Client: The target is the lysozyme inhibitor LprI N-terminal domain-containing protein from Solirubrobacter: MRWCALVLGLIVVGCGGPDREAFVREANTACRDRAAGQEALGALPTDELLDASTKLYEQELARLKALEPPEKDRAAHARWVRANAEVVEAWRRYAADADSRAARERVLVRFDRAAELAGELGLSQCDG

The starting nanobody, numbered sequentially like the target: QVQLVESGGGLVQAGGSLRLSCAASGRTKSIKTNGWFRQAPGKEREFVAAIRKSDGSTYYADSVKGRFTISRDNAKNTVYLQMNSLKPEDTAVYYCAASFLYLYGYSSEEEYDYWGQGTQVTVSS

Modelled complex:
């Protein structure tokens, strides 16, 4: 629960969680950091690449869960977090079965859904 | 979804040059590797060249080494294939392709997730 400043000759700023600008900035930073991590992986053997990619998405998901959206974005944020959890699960399955075309395509489908929801939230570093 | 559109194909005499472009649109941040493939009439599609986004590393089929150059303009989301010293056997439909992985098996078309519709290159003697 947030607490308010008392009025002592100053303009009182309302109580509440982070504003939308802070939410967007923090979300975009998490997505940018994951993307930079992927760039740093370079060309690895497939099984190592898939395992490392899975860890990057797990780390991203933990950060997305910890964000505090404005009240008006709370439902959309929850949907976006669930979609990203599905991305992580799809990566885990693909890493466990690197020869599966179906597992690979599931990653693409889940990523597209998560990116679509990020776009609806205005998260330019997370929407593709 | 990512869309890829090739351009720059045409008719050229042997010994000439062409530059192909592949413009990407949509959710292009997911692209990690770009490739070029080609298919001559009656033949299977074959690998030509690839480039990895992370470090700019390039790879070429033996038949085009020293004559073709792949490059990428990240700001434009566009990949190029500069084709020099063209031969009649280079006649084919050229396809650009993209993968969301940094490929180890860059010459295998199964590793590419997005494909353009192709552009015709015809090299006359």
């Amino acid at each position: 629960m947030r607490w308010c400043a008392l009025v002592l000759g100053l303009i009182v700023v309302g109580c509440g969680g982070p504003d939308r600008e802070a939410f967007v900035r923090e979300a975009n930073t998490a997505c940018r950091d994951r993307a930079a991590g992927q760039e740093a992986l370079g060309a690895l053997p497939t099984d190592e690449l898939l395992d490392a990619s899975t860890k990057l998405y797990e780390q991203e998901l933990a950060r997305l869960k910890a964000l505090e959206p404005p009240e008006k974005d709370r439902a959309a944020h929850a949907r976006w977090v669930r979609a990203n959890a599905e991305v992580v699960e799809a990566w885990r399955r693909y890493a466990a079965d690197a020869d599966s075309r179906a597992a690979r395509e599931r990653v693409l489908v889940r990523f597209d859904r998560a990116a679509e929801l990020a776009g609806e939230l205005g998260l330019s570093q997370c929407d593709g | 979804q990512v869309q890829l559109v090739e351009s720059g194909g045409g008719l050229v005499q042997a010994g000439g040059s062409l530059r192909l472009s592949c413009a990407a649109s949509g959710r292009t941040k997911s692209i990690k590797t770009n490739g070029w493939f080609r298919q001559a009439p009656g033949k299977e599609r074959e690998f030509v060249a690839a480039i990895r986004k992370s470090d700019g590393s390039t790879y070429y089929a033996d038949s085009v080494k020293g004559r073709f150059t792949i490059s990428r303009d990240n700001a434009k989301n566009t990949v190029y294939l500069q084709m020099n010293s063209l031969k009649p056997e280079d006649t084919a439909v050229y396809y650009c392709a993209a993968s969301f992985l940094y490929l180890y098996g860059y010459s295998s078309e199964e590793e590419y997730d997005y494909w353009g519709q192709g552009t015709q290159v015809t090299v006359s003697s």

Consultant: All structures and effects on binding here are computed, not measured, and reflect how a structure prediction model rates the interface.

Client: What about Tyr102 to Trp, Leu103 to Phe and Asp113 to Ser, all in CDR3? On the target, Tyr102 contacts Gln38 and hydrogen-bonds to Glu39, Leu103 grazes Arg104, and Asp113 salt-bridges Arg104 and touches Leu108.

Consultant: The calculation strongly disfavors this mutant. It finds no reliable binding position, so added bulk and the missing charge are only suspects.

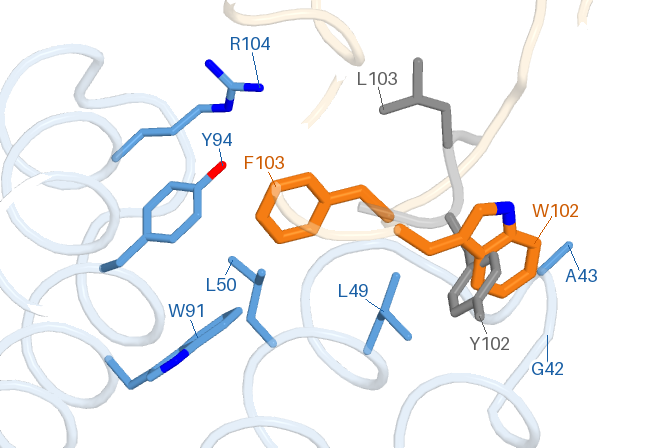
Tyr102 to Trp and Leu103 to Phe near the target's Leu49 and Arg104, with old side chains gray, new ones orange and target residues blue. These views use one predicted model apiece and draw its polar contacts as dashes; the text goes by what most predictions agree on, which may be fewer bonds.

Client: And Arg27 to Met and Lys29 to Leu in CDR1, with Tyr102 to Leu? The CDR1 pair touches the target's Gly128 and hydrogen-bonds to its backbone at Asp127 and Ser124, respectively.

Consultant: That is inferior by the score. The binder shifts: Met27 meets the target's Leu108 and Asp112, Leu29 meets its Asp127, and Leu102 makes little contact. Losing side-chain hydrogen bonds may be the cost.

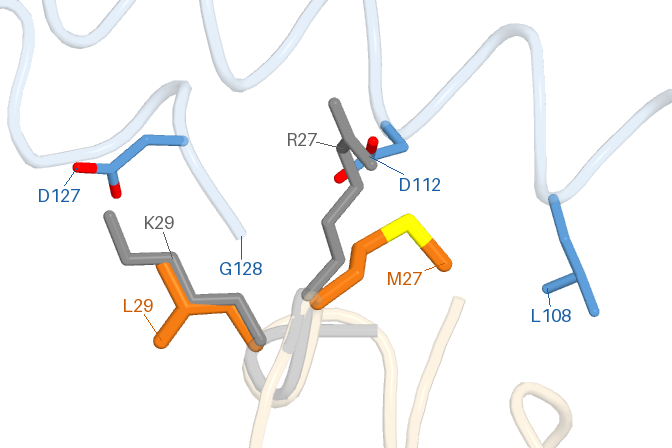
Arg27 to Met and Lys29 to Leu near the target's Asp112 and Asp127, with the old binder laid onto the new pose.

Client: Leu101 to His, Leu103 to Met and Glu111 to Gln? In CDR3, Leu101 nestles among the target's Leu49, Leu50, Trp91, Tyr94 and Arg104, and Glu111 salt-bridges that arginine.

Consultant: These are expected to hurt. The binder docks differently, with Met103 against the target's Trp91, His101 at its Leu108, and Gln111 disengaged. Polar histidine may suit the greasy pocket poorly, though the lost salt bridge could also matter.

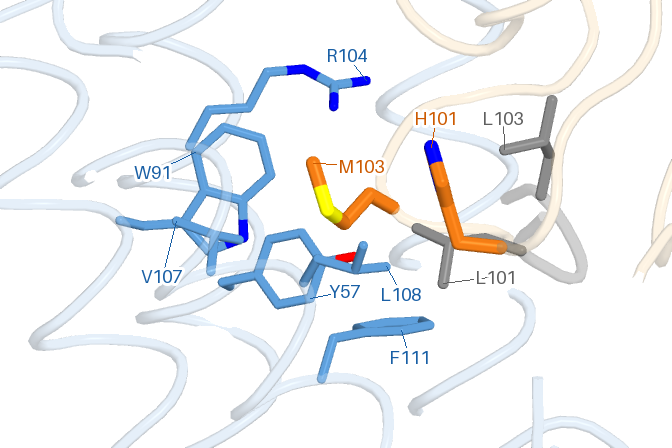
Leu101 to His and Leu103 to Met near the target's Trp91 and Leu108, with the old binder overlaid on the new pose.

Client: Ser99 to Glu? This CDR3 serine hydrogen-bonds to the target's Arg104.

Consultant: It is disfavored by the calculation. Despite its opposite charge, Glu99 only brushes the arginine, and neighboring Phe100 loses the target's Trp91 and Arg104. A larger, charged residue seems to fit badly here.

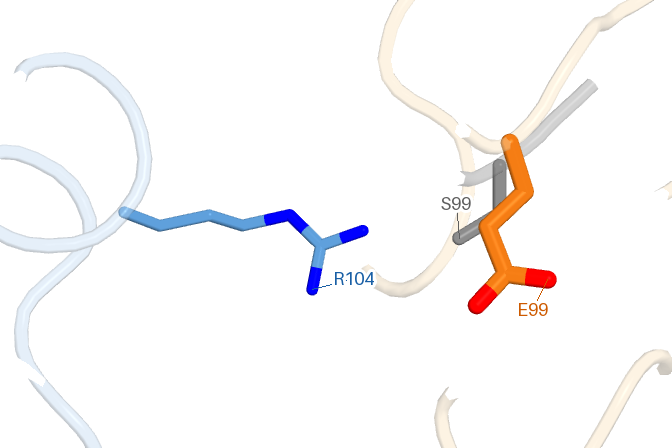
Ser99 to Glu beside the target's Arg104.

Client: What if pocket residue Leu101 goes to Trp?

Consultant: The mutant scores as inferior. Trp101 lies against the target's Trp91, Val107 and Leu108, while binder Leu103 takes over its Leu49, Leu50 and Tyr94. The ring is probably too big for leucine's place.

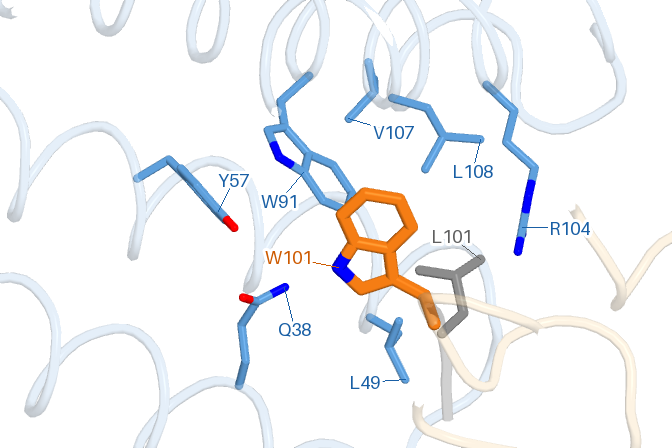
Leu101 to Trp near the target's Trp91, Val107 and Leu108.

Client: Phe100 to Gln? The ring rests on the target's Trp91, Arg104, Val107 and Leu108.

Consultant: Expect that to hurt. The binder moves, and Gln100 keeps only Leu108 from that patch. A polar amide likely cannot replace a broad hydrophobic face.

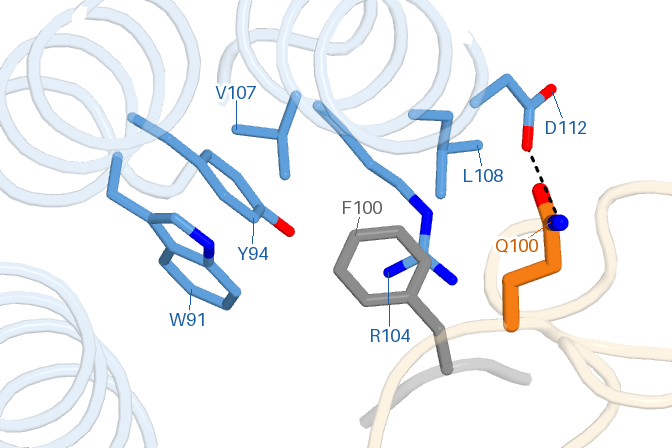
Phe100 to Gln near the target's Trp91, Val107 and Leu108.

Client: Back in the pocket, Leu101 to Val?

Consultant: The calculation disfavors it. Val101 just skims the target's Trp91 and Arg104, apparently too short to reach the rest.

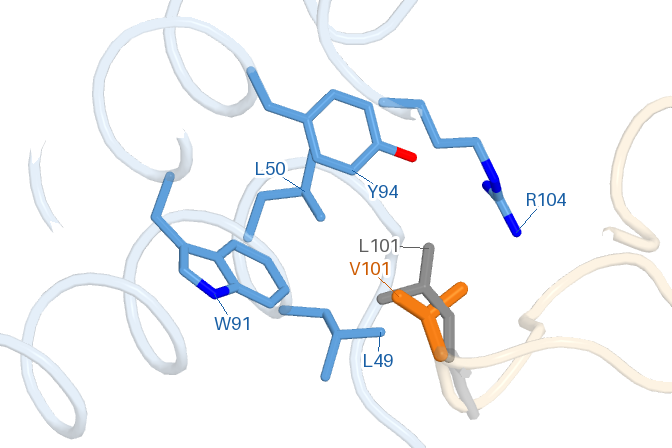
Leu101 to Val among the target's Leu49, Leu50, Trp91 and Tyr94.

Client: And Leu101 to Gly?

Consultant: It is far inferior by the score, with no dependable placement on the target. Glycine presumably empties the pocket and loosens the loop.

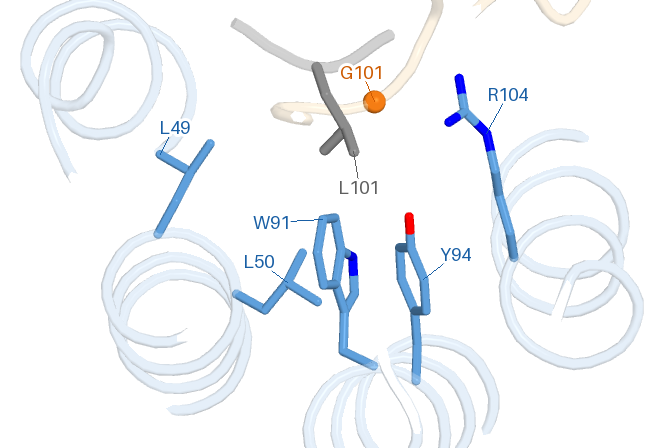
Leu101 to Gly beside the target's Leu49, Trp91 and Tyr94.

Client: Tyr104 to Glu? This CDR3 tyrosine leans on the target's Pro45.

Consultant: The score is about level, so the starting design remains the running best. Glu104 keeps that contact and hydrogen-bonds to the target's Thr46 backbone, suggesting the ring is dispensable.

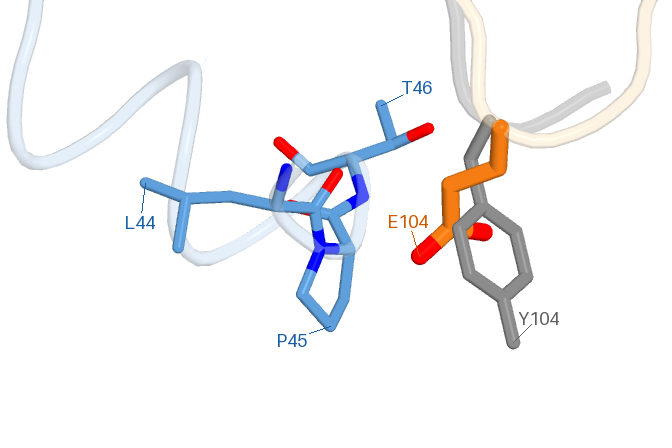
Tyr104 to Glu near the target's Pro45 and Thr46.

Client: How about Leu101 to Ile, Tyr102 to Asp and Leu103 to Ser, covering the pocket residue, the hydrogen bond to the target's Glu39 and a marginal contact?

Consultant: Little change is expected, and none is kept. Ile101 still touches the target's Trp91, Tyr94 and Arg104, while Asp102 and Ser103 make only glancing contacts. A leucine-sized hydrocarbon may be enough for the pocket.

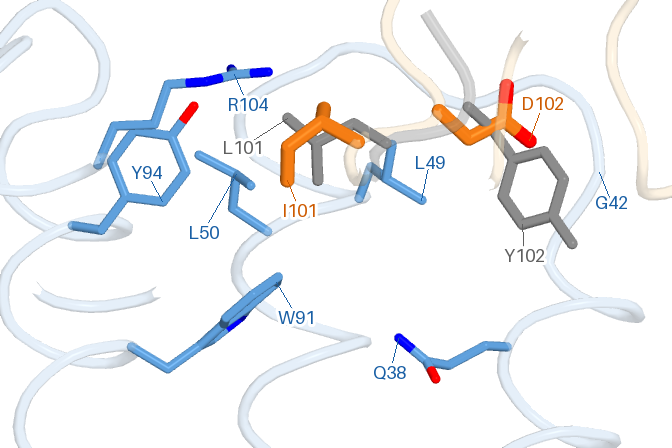
Leu101 to Ile and Tyr102 to Asp near the target's Gly42, Trp91 and Tyr94.

Client: Tyr104 to Asp, again beside the target's Pro45?

Consultant: This is favored by the calculation and becomes the running best. Asp104 only grazes the target's Leu44 and Pro45, so contacts do not explain the gain.

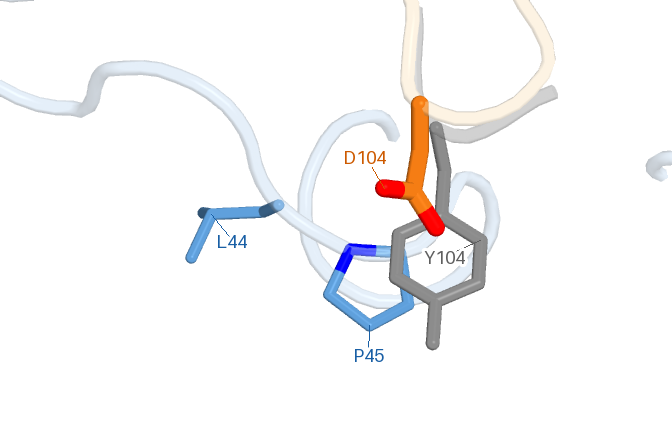
Tyr104 to Asp beside the target's Leu44 and Pro45.

Client: On that background, Thr33 to Met, Tyr102 to Asn and Leu103 to Ser? Thr33 in CDR1 has no lasting contact, Tyr102 touches the target's Glu39, and Leu103 brushes its Ala43.

Consultant: The mutant is superior by the score, and all three carry forward. Asn102 hydrogen-bonds to the target's backbone at Gly42 and Leu44, Ser103 bonds to its Thr46, and Asp104 pairs backbones with its Leu44. Met33 stays clear. Smaller polar residues may let CDR3 settle against this target loop, though no mutation is isolated.

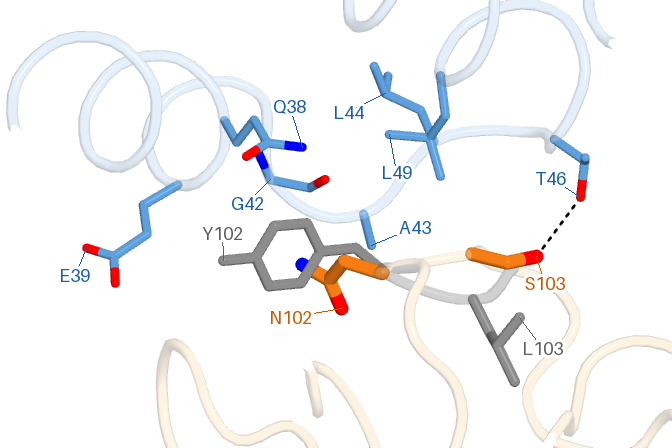
Tyr102 to Asn and Leu103 to Ser along the target's Gly42, Leu44 and Thr46.

Client: Ser30 to Thr in CDR1? The serine's backbone hydrogen-bonds to that of the target's Gly128.

Consultant: The calculation is essentially indifferent, so the running best stands. Thr30 merely grazes that glycine, suggesting the bond matters little.

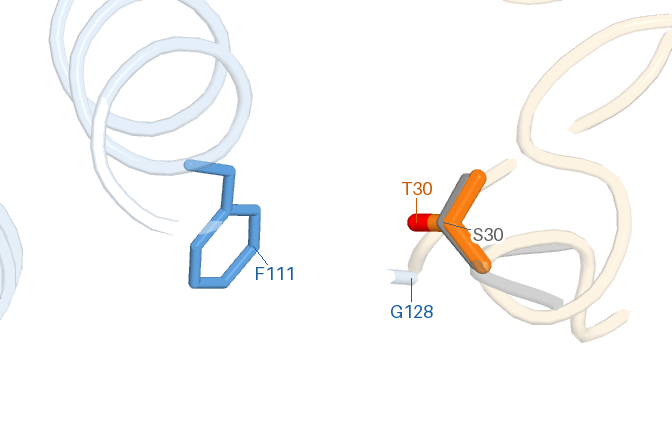
Ser30 to Thr near the target's Phe111 and Gly128.

Client: Ser30 to Thr with Ser99 to Asp and Tyr114 to Met? Ser99 now lightly touches the target's Arg104, and Tyr114 in CDR3 its Leu108.

Consultant: Together they are expected to hurt badly. Thr30 reaches the target's Phe111 and Asp99 salt-bridges its Arg104, but Met114 disengages and Asn102 loses its bond to the target's Leu44. Since Thr30 alone is neutral, suspicion falls on the other mutations. A new salt bridge guarantees nothing.

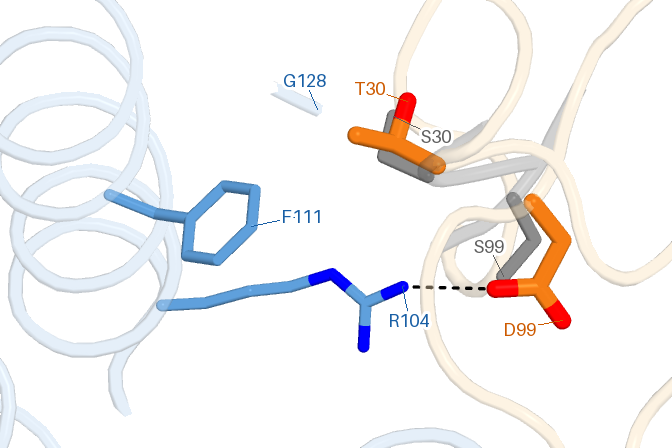
Ser30 to Thr and Ser99 to Asp near the target's Phe111 and Arg104.

Client: Ser30 to Thr with Lys32 to Ala in CDR1 and Gly105 to Asp in CDR3? Neither Lys32 nor Gly105 touches the target consistently.

Consultant: The calculation favors this combination, making it the running best. Thr30 meets the target's Phe111, Tyr114 its Leu108, and Arg27 bonds to its Asp127 backbone. Ala32 and Asp105 have no steady contacts, so loop shape or charge might contribute, but credit cannot be assigned.

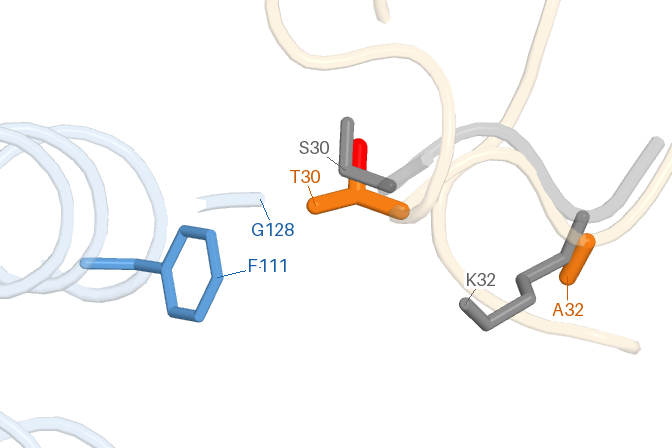
Ser30 to Thr and Lys32 to Ala, with the target's Phe111 and Gly128.

Client: Arg27 to Ala? Besides that backbone bond, the arginine salt-bridges the target's Asp112 and touches its Ala115 and Gly128.

Consultant: By the score, it is inferior. Ala27 retains only the glycine contact, probably lacking the reach and charge this acidic patch suits.

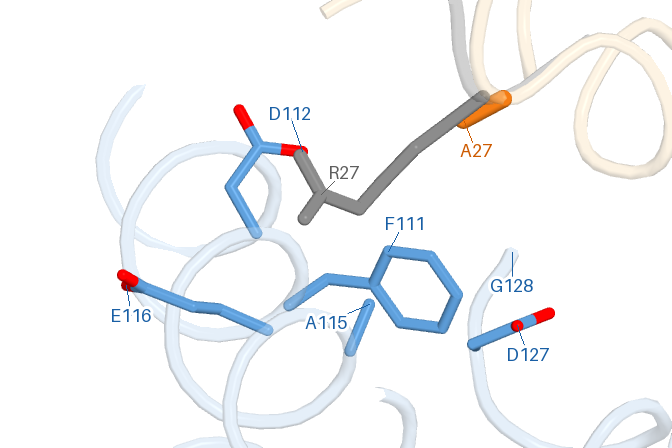
Arg27 to Ala near the target's Asp112, Ala115 and Asp127.

Client: Asn102 to Arg? The asparagine bonds to the target's backbone at Gly42 and Leu44.

Consultant: That is heavily disfavored. Arg102 still bonds to both, but Asp104 loses its hold on the target's Leu44, and Thr30 leaves its Phe111. The long, charged side chain may disturb the surrounding fit.

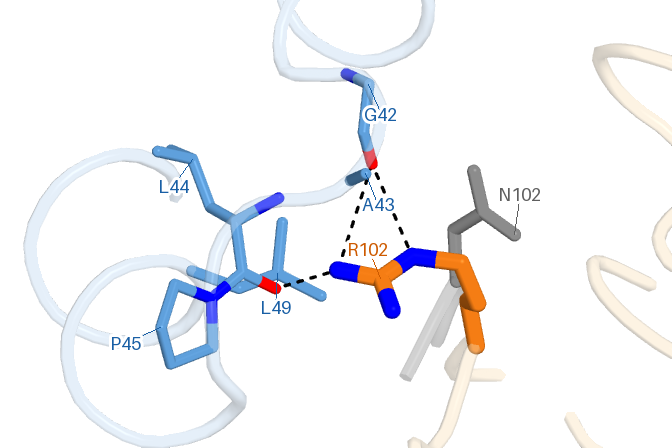
Asn102 to Arg along the target's Gly42, Ala43 and Leu44.

Client: Which design comes out best overall?

Consultant: The one carrying Ser30 to Thr, Lys32 to Ala, Thr33 to Met, Tyr102 to Asn, Leu103 to Ser, Tyr104 to Asp and Gly105 to Asp. It is far superior to the start by the score, with a confidently predicted interface: QVQLVESGGGLVQAGGSLRLSCAASGRTKTIAMNGWFRQAPGKEREFVAAIRKSDGSTYYADSVKGRFTISRDNAKNTVYLQMNSLKPEDTAVYYCAASFLNSDDYSSEEEYDYWGQGTQVTVSS

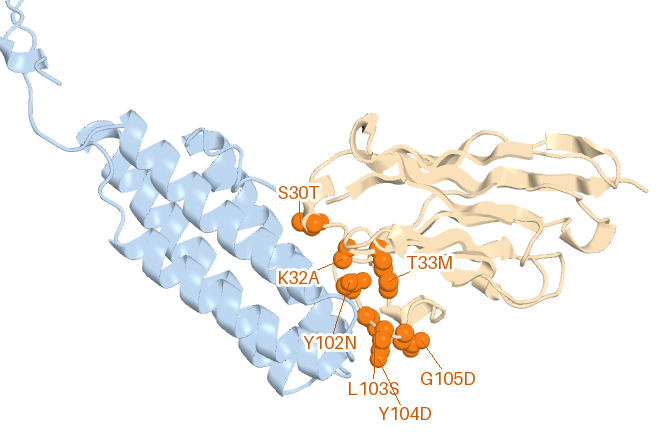
The final complex, with the target pale blue, the binder pale orange and side chains that differ from the start as orange spheres.

Client: What does this target want from a binder?

Consultant: The predictions favor a hydrophobic core against the target's Trp91, formed by aromatic Phe100 and a leucine-sized residue at binder position 101. Along the target's loop from Gly42 toward Thr46, they favor compact polar residues: Asn102 and Ser103, supported only in combination, and Asp104. Long, positive Arg27 suits the target's Asp112 and Asp127. Binder Glu111 and Asp113 pair with the target's Arg104, though neither is tested alone. On the binder, the predictions argue against acids at 99, glutamine at 100, much smaller or larger residues at 101, arginine at 102, and trimming Arg27.